# An antibody interface with ABC-three component system middle component 6

The target is ABC-three component system middle component 6, from Eubacteriales; the sequence shown may be one domain of it. The site spans helices and loops, mixing charged and polar side chains with a few aliphatic ones.

Target sequence: MDYFLMSRYQSIEENIMYVSMKLYKLLDKQELHIDQLFEQYSINEDIQLNMVLEKVLYLSLTFLYSIGKITVKYNMVKRS

Starting antibody Fv: VH: QITLKESGPTLVKPTQTLTLTCTFSGFSDSTSPLRVSWIRQPPGKALEWLASIGKRDQKAYNPSLKSRLTVTKDTSKNQVVLTMTNMDPVDTATYYCARLERGSKWYWGQGTLVTVSS VL: DIQMTQSPSSLSTSVGDRVTITCRASQDVDDKLAWYQQKPGKAPKLLIYDADKLDSGVASRFSGSGSGTDFTFTISSLQPEDVATYFCQQRWGQPLTFGQGTKLEIK

Structure prediction before any mutation:
Amino acid sequence: MDYFLMSRYQSIEENIMYVSMKLYKLLDKQELHIDQLFEQYSINEDIQLNMVLEKVLYLSLTFLYSIGKITVKYNMVKRS
Amino acid sequence: QITLKESGPTLVKPTQTLTLTCTFSGFSDSTSPLRVSWIRQPPGKALEWLASIGKRDQKAYNPSLKSRLTVTKDTSKNQVVLTMTNMDPVDTATYYCARLERGSKWYWGQGTLVTVSS
Amino acid sequence: DIQMTQSPSSLSTSVGDRVTITCRASQDVDDKLAWYQQKPGKAPKLLIYDADKLDSGVASRFSGSGSGTDFTFTISSLQPEDVATYFCQQRWGQPLTFGQGTKLEIK
Repeated sequence: MDYFLMSRYQSIEENIMYVSMKLYKLLDKQELHIDQLFEQYSINEDIQLNMVLEKVLYLSLTFLYSIGKITVKYNMVKRS
Repeated sequence: QITLKESGPTLVKPTQTLTLTCTFSGFSDSTSPLRVSWIRQPPGKALEWLASIGKRDQKAYNPSLKSRLTVTKDTSKNQVVLTMTNMDPVDTATYYCARLERGSKWYWGQGTLVTVSS
Repeated sequence: DIQMTQSPSSLSTSVGDRVTITCRASQDVDDKLAWYQQKPGKAPKLLIYDADKLDSGVASRFSGSGSGTDFTFTISSLQPEDVATYFCQQRWGQPLTFGQGTKLEIK
């Protein structure tokens, strides 16, 4: 699935919101290393984990951090 | 087509270290997640996950067995290796490797029975 | 860890009957739940993935449903070759976890 092709009818913010909600759900009752989190996202969405997807994933983590929903220490991510 | 085969000893004495190798073939797609898991099943009992290793060398271990387990991979040989120390008769089980493929499917090896006895 | 509780643990019924097996996860696993069939001495065989998707080559009498925490596996009309142990597996989180299995027999 081409996640940027899907967003032609949606803003970049809506694409980030979708990804952020999926990442946040993956962190329910668990703490994950960033690599584990990204791998699990790519597996669940059946999307190749490449440099383009990884940039979107980092932006989504940055969003979640900026609104206080997650903490990150030593590349471990958990809900706040 | 993905194929997996577990190899290693079928009989191990108590206290010895078990080393099992999972070899996979028929796989050429670089987009695969390459997550491989080791799972065991004692005779007549439920499946128990042991360890996993992912494409970026992310490792995870069953917490109750973590001190005894090591998982590594050699991508040039298409192999994942499990080492389990201090074997005991209760560790007698069929050991499987399983690999996650695109399309959300897990492919399993045929399994290898490892018996731990003196 | 995400615990998978499966019921019943065993089931004995007649050819042609409808069989229902349930699996309950200790937390939301989205639709990332699979159903396997395992016969003695054999590796598990995937039947259903992502809760309700039939694996290729699997008979249409097998089906799955559910999302979140509650999942159901159904055989619409039991056949003699369906005698096996059935179990669920979640792939939402790590570690992978499995239901304890349901042994299905014919009366």

HC and LC mark the binder's heavy and light chains, each numbered sequentially rather than by an antibody scheme. Every structure here, and every gain, loss or tie, is a computational estimate rather than a measurement. Each design is compared with the parent, the best design up to that point.

## LC CDR3 and HC CDR2

What is your best estimate: does LC Trp92 to Tyr strengthen, weaken or preserve binding?

Result: Roughly preserves it, by this estimate. The CDR3 tryptophan lies against target Lys25, Leu26 and Asn44. Tyrosine keeps only the Leu26 packing, but its backbone holds the hydrogen bond to target Gln40 and adds one to Asn44. A smaller aromatic ring seems adequate, though the parent keeps Trp92.

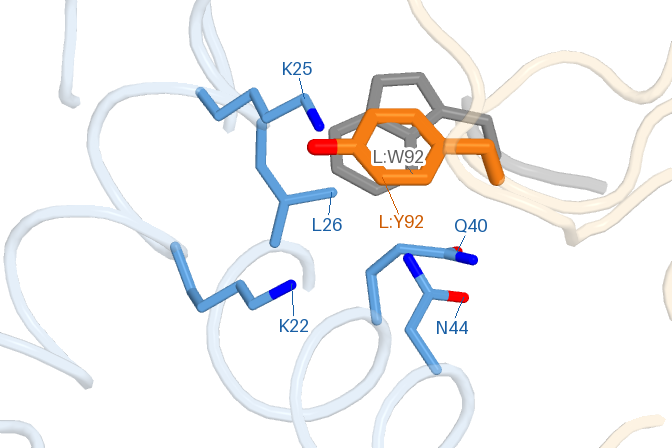
LC Trp92 to Tyr near target Lys25, Leu26 and Asn44, with the old side chain gray, the new one orange and target residues blue. These views use one predicted model apiece and draw its polar contacts as dashes; the text follows the consensus of the predictions, so the two can differ.

Is HC Gln58 to Lys affinity-enhancing, affinity-reducing or affinity-neutral?

Result: Affinity-reducing, in the prediction. This CDR2 glutamine rests on target Gln36. The lysine design cannot be placed reliably, so its contacts offer no explanation. Gln58 stays.

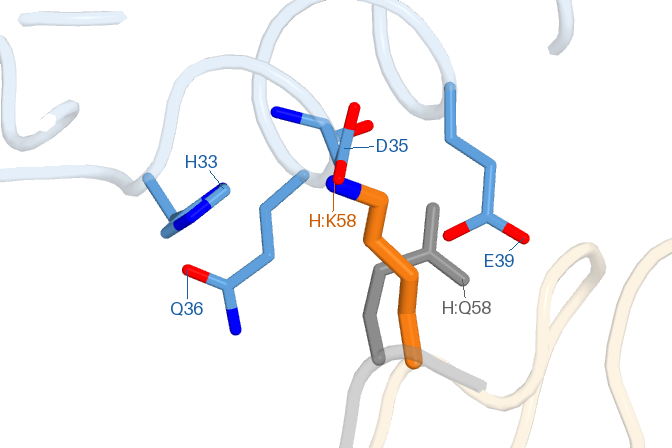
HC Gln58 to Lys, laid onto the parent's pose, near target Asp35, Gln36 and Glu39.

Which bin takes LC Gly93 to Asn: stronger binder, weaker binder or no change?

Result: Stronger binder, as modelled. Glycine only grazes target Gln30. Asparagine hydrogen-bonds to that residue and to the backbone of target Leu26, while neighbouring LC Trp92 gains a backbone bond to target Asn44. The small amide probably supplies well-placed polar partners. This design becomes the parent.

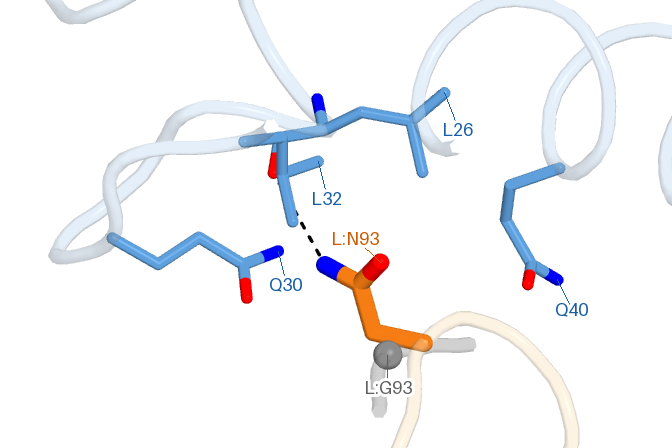
LC Gly93 to Asn near target Leu26, Gln30, Leu32 and Gln40.

Would you expect LC Asn93 to Trp to strengthen, weaken or preserve binding?

Result: Weakens it greatly, by this estimate. The indole touches target Leu26, Gln30, Leu32 and Gln40, but both of asparagine's hydrogen bonds disappear. Broader packing apparently cannot replace them, and Asn93 is retained.

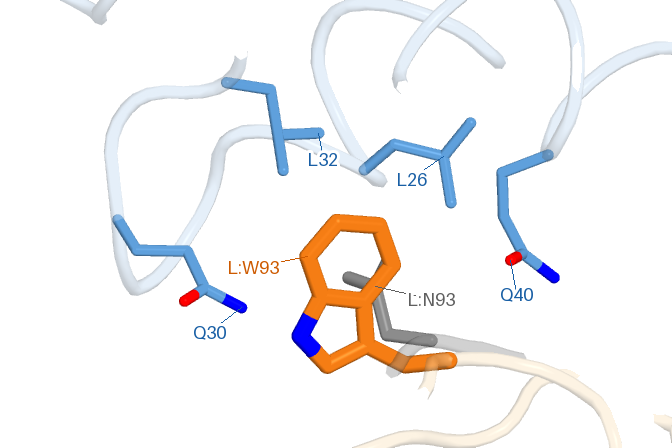
LC Asn93 to Trp near target Leu26, Gln30, Leu32 and Gln40.

## The light chain around target Lys25

How would you categorise LC Asp28 to Ser: enhancing, reducing or neutral for affinity?

Result: Strongly affinity-reducing, as computed. In the parent, this CDR1 aspartate lies against target Lys25 and forms a salt bridge with it. The serine design has no dependable structure, but removing the negative charge is a plausible cause. Asp28 stays.

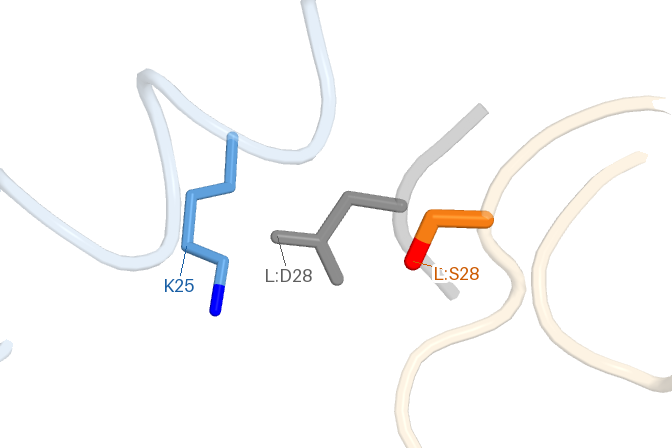
LC Asp28 to Ser beside target Lys25.

Does LC Trp92 to Glu give a stronger binder, a weaker binder or no change?

Result: A much weaker predicted binder. Its position on the target is uncertain. Since tyrosine is tolerated here, the likely problem is exchanging an aromatic face over target Leu26 for a carboxylate that prefers water. The parent stands.

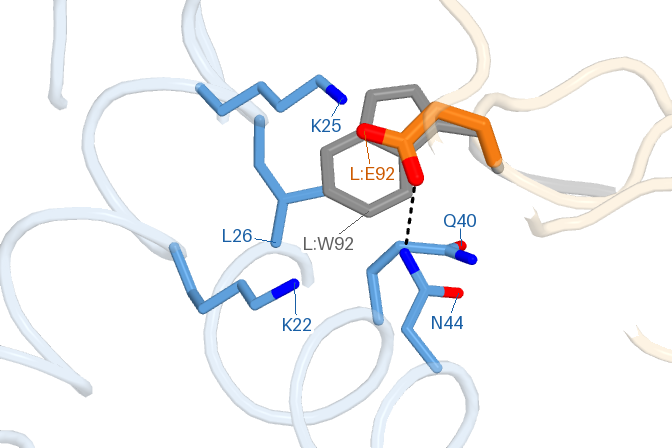
LC Trp92 to Glu near target Lys25, Leu26 and Asn44.

## HC CDR1 and CDR2

By your estimate, does HC Arg56 to Leu strengthen, weaken or preserve binding?

Result: Weakens it, by this estimate. From CDR2, arginine forms salt bridges with target Asp35 and Glu54 and leans on Leu49. Leucine, shorter and uncharged, holds no consistent contact, and LC Asn93 also loses its bond to the target Leu26 backbone. The replacement is dropped.

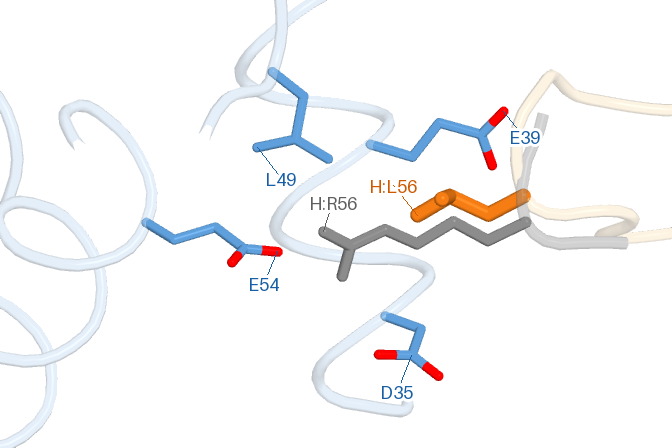
HC Arg56 to Leu near target Asp35, Glu39, Leu49 and Glu54.

Would you call HC Ser30 to Gln affinity-enhancing, affinity-reducing or affinity-neutral?

Result: About affinity-neutral, as modelled. Either side chain at this CDR1 position merely brushes target Gln48, so the extra length seems to find no useful partner. Ser30 remains.

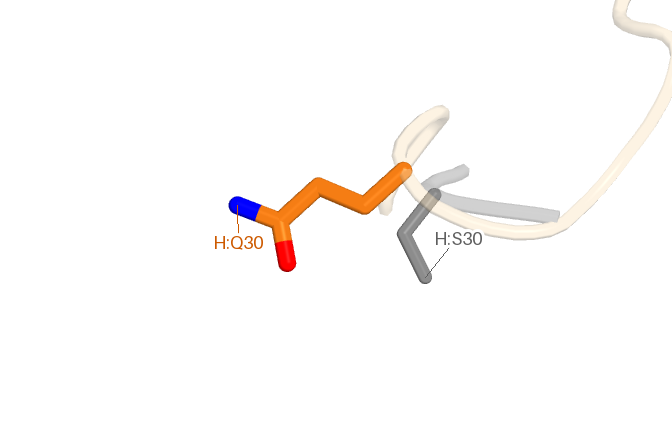
HC Ser30 to Gln, with no target residue close enough to be drawn.

Where does HC Arg56 to Asn belong: stronger binder, weaker binder or no change?

Result: Weaker binder, in the prediction. Asparagine loses the salt bridges and the packing, with no lasting contact in exchange. A short, neutral polar group appears insufficient, and the parent is unchanged.

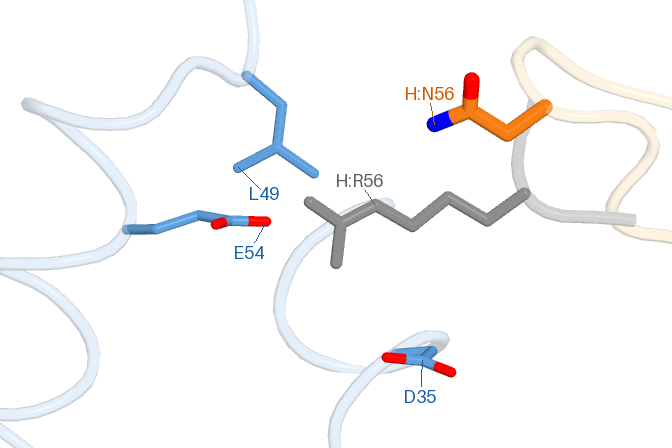
HC Arg56 to Asn near target Asp35, Leu49 and Glu54.

And HC Arg56 to Glu: does it strengthen, weaken or preserve binding?

Result: Weakens it, by this estimate. Glutamate makes no stable contact, and the LC Asn93 bond to target Leu26 is lost. The target's acids might repel it, but neutral replacements also fall behind, so losing arginine's interactions is the simpler explanation. Arg56 stays.

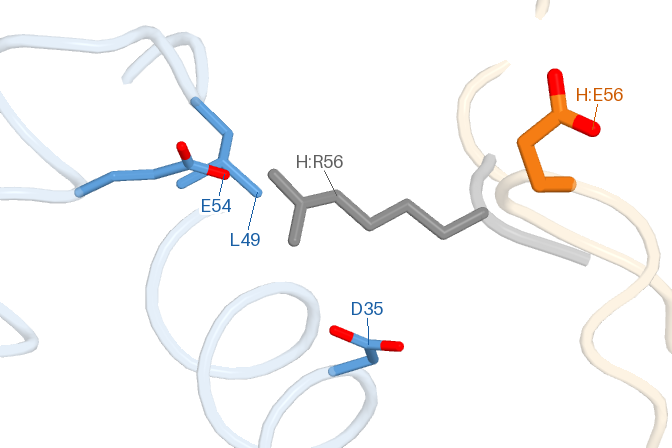
HC Arg56 to Glu near target Asp35, Leu49 and Glu54.

## The CDR3 loops

Which category fits HC Ser104 to Tyr: affinity-enhancing, affinity-reducing or affinity-neutral?

Result: Sharply affinity-reducing, as computed. Serine skims target Ile43 and Asp46, and tyrosine skims only Asp46. Elsewhere, HC Arg35 loses its packing on target Ile43, and LC Asn93 its bond to target Leu26. The ring may disturb the wider fit, and it is not kept.

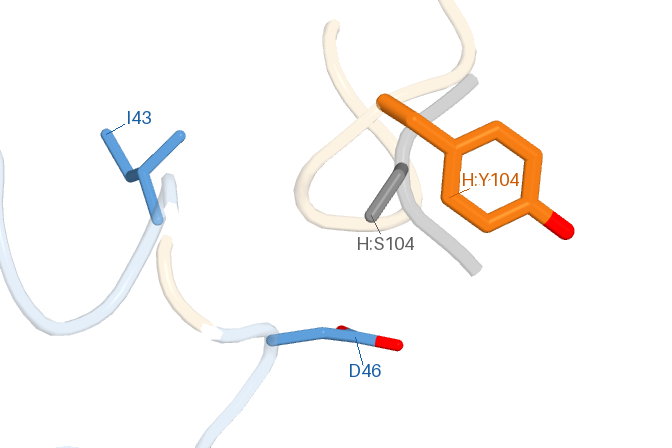
HC Ser104 to Tyr near target Ile43 and Asp46.

How would you sort HC Ser104 to Thr: stronger binder, weaker binder or no change?

Result: A far weaker predicted binder. Threonine has no persistent target contact, while LC Arg91 gains a hydrogen bond to target Asn44. These contacts do not explain so large a drop. Both replacements add bulk, so the loop may need a very small residue here. Ser104 stays.

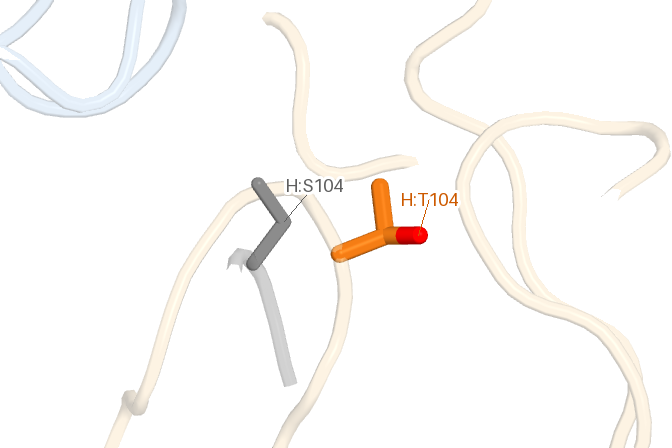
HC Ser104 to Thr, with the parent laid onto the new pose and no target residue close enough to be drawn.

What is your guess for HC Arg102 to His: is binding strengthened, weakened or preserved?

Result: Roughly preserved, by this estimate. Arginine forms a salt bridge with target Asp46 and hydrogen-bonds to its backbone. Histidine hardly reaches it, but HC Thr31 gains packing on target Gln48, which may compensate. The parent keeps Arg102.

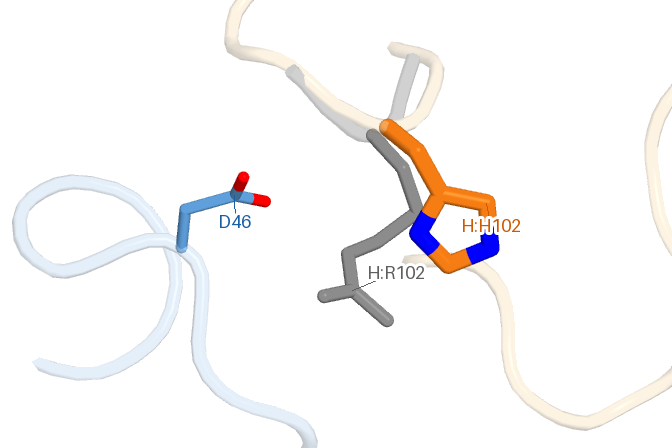
HC Arg102 to His beside target Asp46.

Is LC Gln94 to Leu enhancing, reducing or neutral for affinity?

Result: Strongly affinity-reducing, in the prediction. Glutamine has only glancing contact with target Gln30 and Gln40. Leucine packs against Gln40 and bonds to it through the backbone, and more packing appears elsewhere. However, LC Asp28 loses its packing on target Lys25, and LC Asn93 its bond to target Leu26. Those losses may outweigh the gains. Gln94 remains.

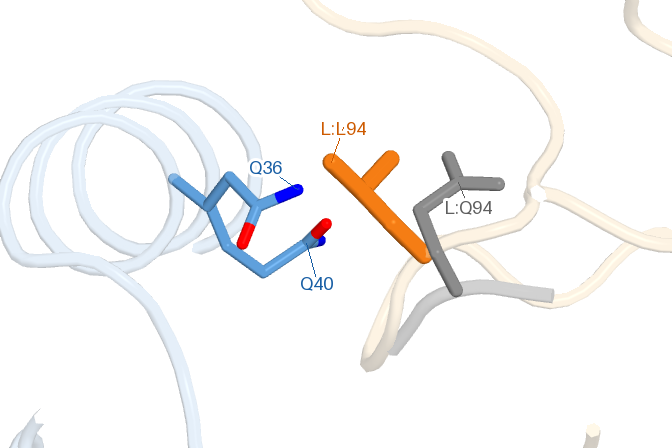
LC Gln94 to Leu near target Gln36 and Gln40.

## The heavy chain from target Asp35 to Glu54

Into which bin goes HC Arg56 to Tyr: stronger binder, weaker binder or no change?

Result: Weaker binder, as modelled. Tyrosine retains the packing against target Leu49 but neither salt bridge. Together with the other replacements here, this suggests that positive charge matters beyond packing alone. Arg56 is retained.

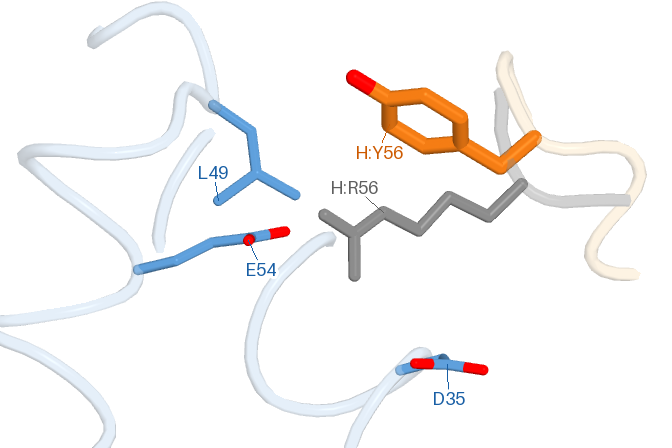
HC Arg56 to Tyr near target Asp35, Leu49 and Glu54.

Do you expect HC Arg35 to Tyr to strengthen, weaken or preserve binding?

Result: Strengthens it, by this estimate. This CDR1 position gives up a salt bridge with target Glu39 and keeps its contact with Ile43. HC Arg102 gains packing on target Asp46, as does LC Asn93 on target Leu26. A ring may suit the nonpolar isoleucine better than a flexible, charged chain does. Tyr35 joins LC Asn93 in the new parent.

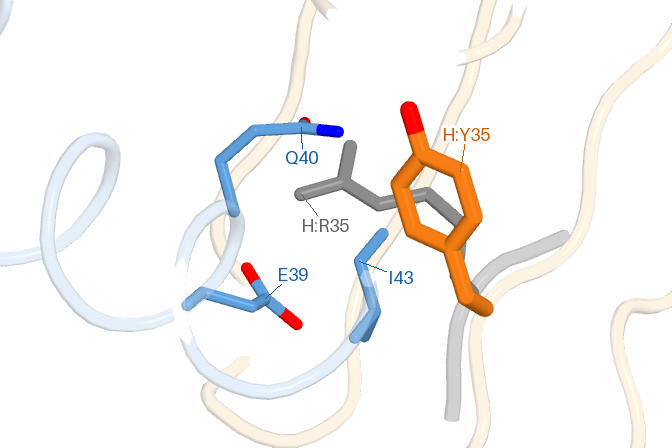
HC Arg35 to Tyr near target Glu39, Gln40 and Ile43.

How would you classify HC Gly54 to Trp: affinity-enhancing, affinity-reducing or affinity-neutral?

Result: Affinity-enhancing, as computed. The CDR2 glycine scarcely meets target Glu39, whereas tryptophan covers both Glu39 and Ile43. HC Arg56 adds packing and a backbone hydrogen bond to target Glu39, although HC Leu100 loses contact with target Ile43. The indole probably fills unused space, and the replacement is kept.

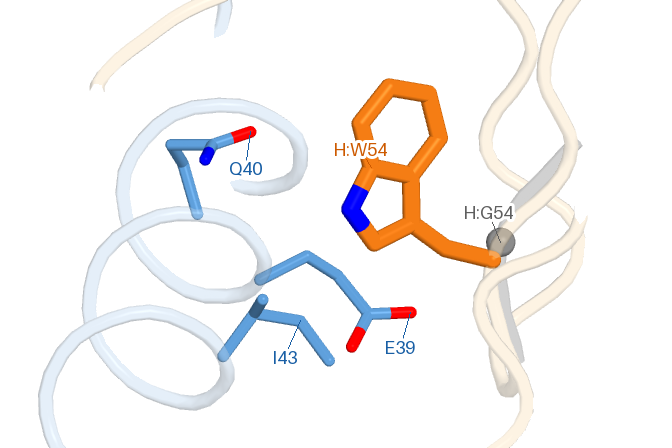
HC Gly54 to Trp near target Glu39, Gln40 and Ile43.

## The whole interface

The best design of the series combines LC Gly93 to Asn, HC Arg35 to Tyr and HC Gly54 to Trp. It is predicted to bind far better than the starting design, with moderate confidence in the modelled interface.

Final sequence: VH: QITLKESGPTLVKPTQTLTLTCTFSGFSDSTSPLYVSWIRQPPGKALEWLASIWKRDQKAYNPSLKSRLTVTKDTSKNQVVLTMTNMDPVDTATYYCARLERGSKWYWGQGTLVTVSS VL: DIQMTQSPSSLSTSVGDRVTITCRASQDVDDKLAWYQQKPGKAPKLLIYDADKLDSGVASRFSGSGSGTDFTFTISSLQPEDVATYFCQQRWNQPLTFGQGTKLEIK

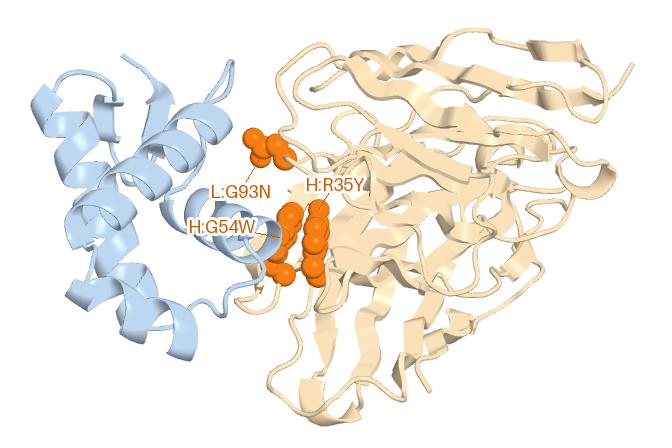
The final complex, with the target pale blue, the binder pale orange and side chains that differ from the start as orange spheres.

What, then, does this target want? On the heavy chain, the predictions favor aromatic rings at HC 35 and HC 54 against target Ile43, and a long, positive arginine at HC 56 reaching target Leu49 and Glu54. On the light chain, they favor an acid at LC 28 for target Lys25, an aromatic ring at LC 92 over target Leu26, and a small amide at LC 93 bonding to target Gln30 and the Leu26 backbone. Glutamine at HC 30 and histidine at HC 102 are tolerated without clear benefit.

The predictions argue against removing the charge at HC 56 or LC 28, enlarging HC Ser104, or placing lysine at HC 58, glutamate at LC 92, tryptophan at LC 93 or leucine at LC 94. They favor added packing where it leaves the light chain's polar contacts intact.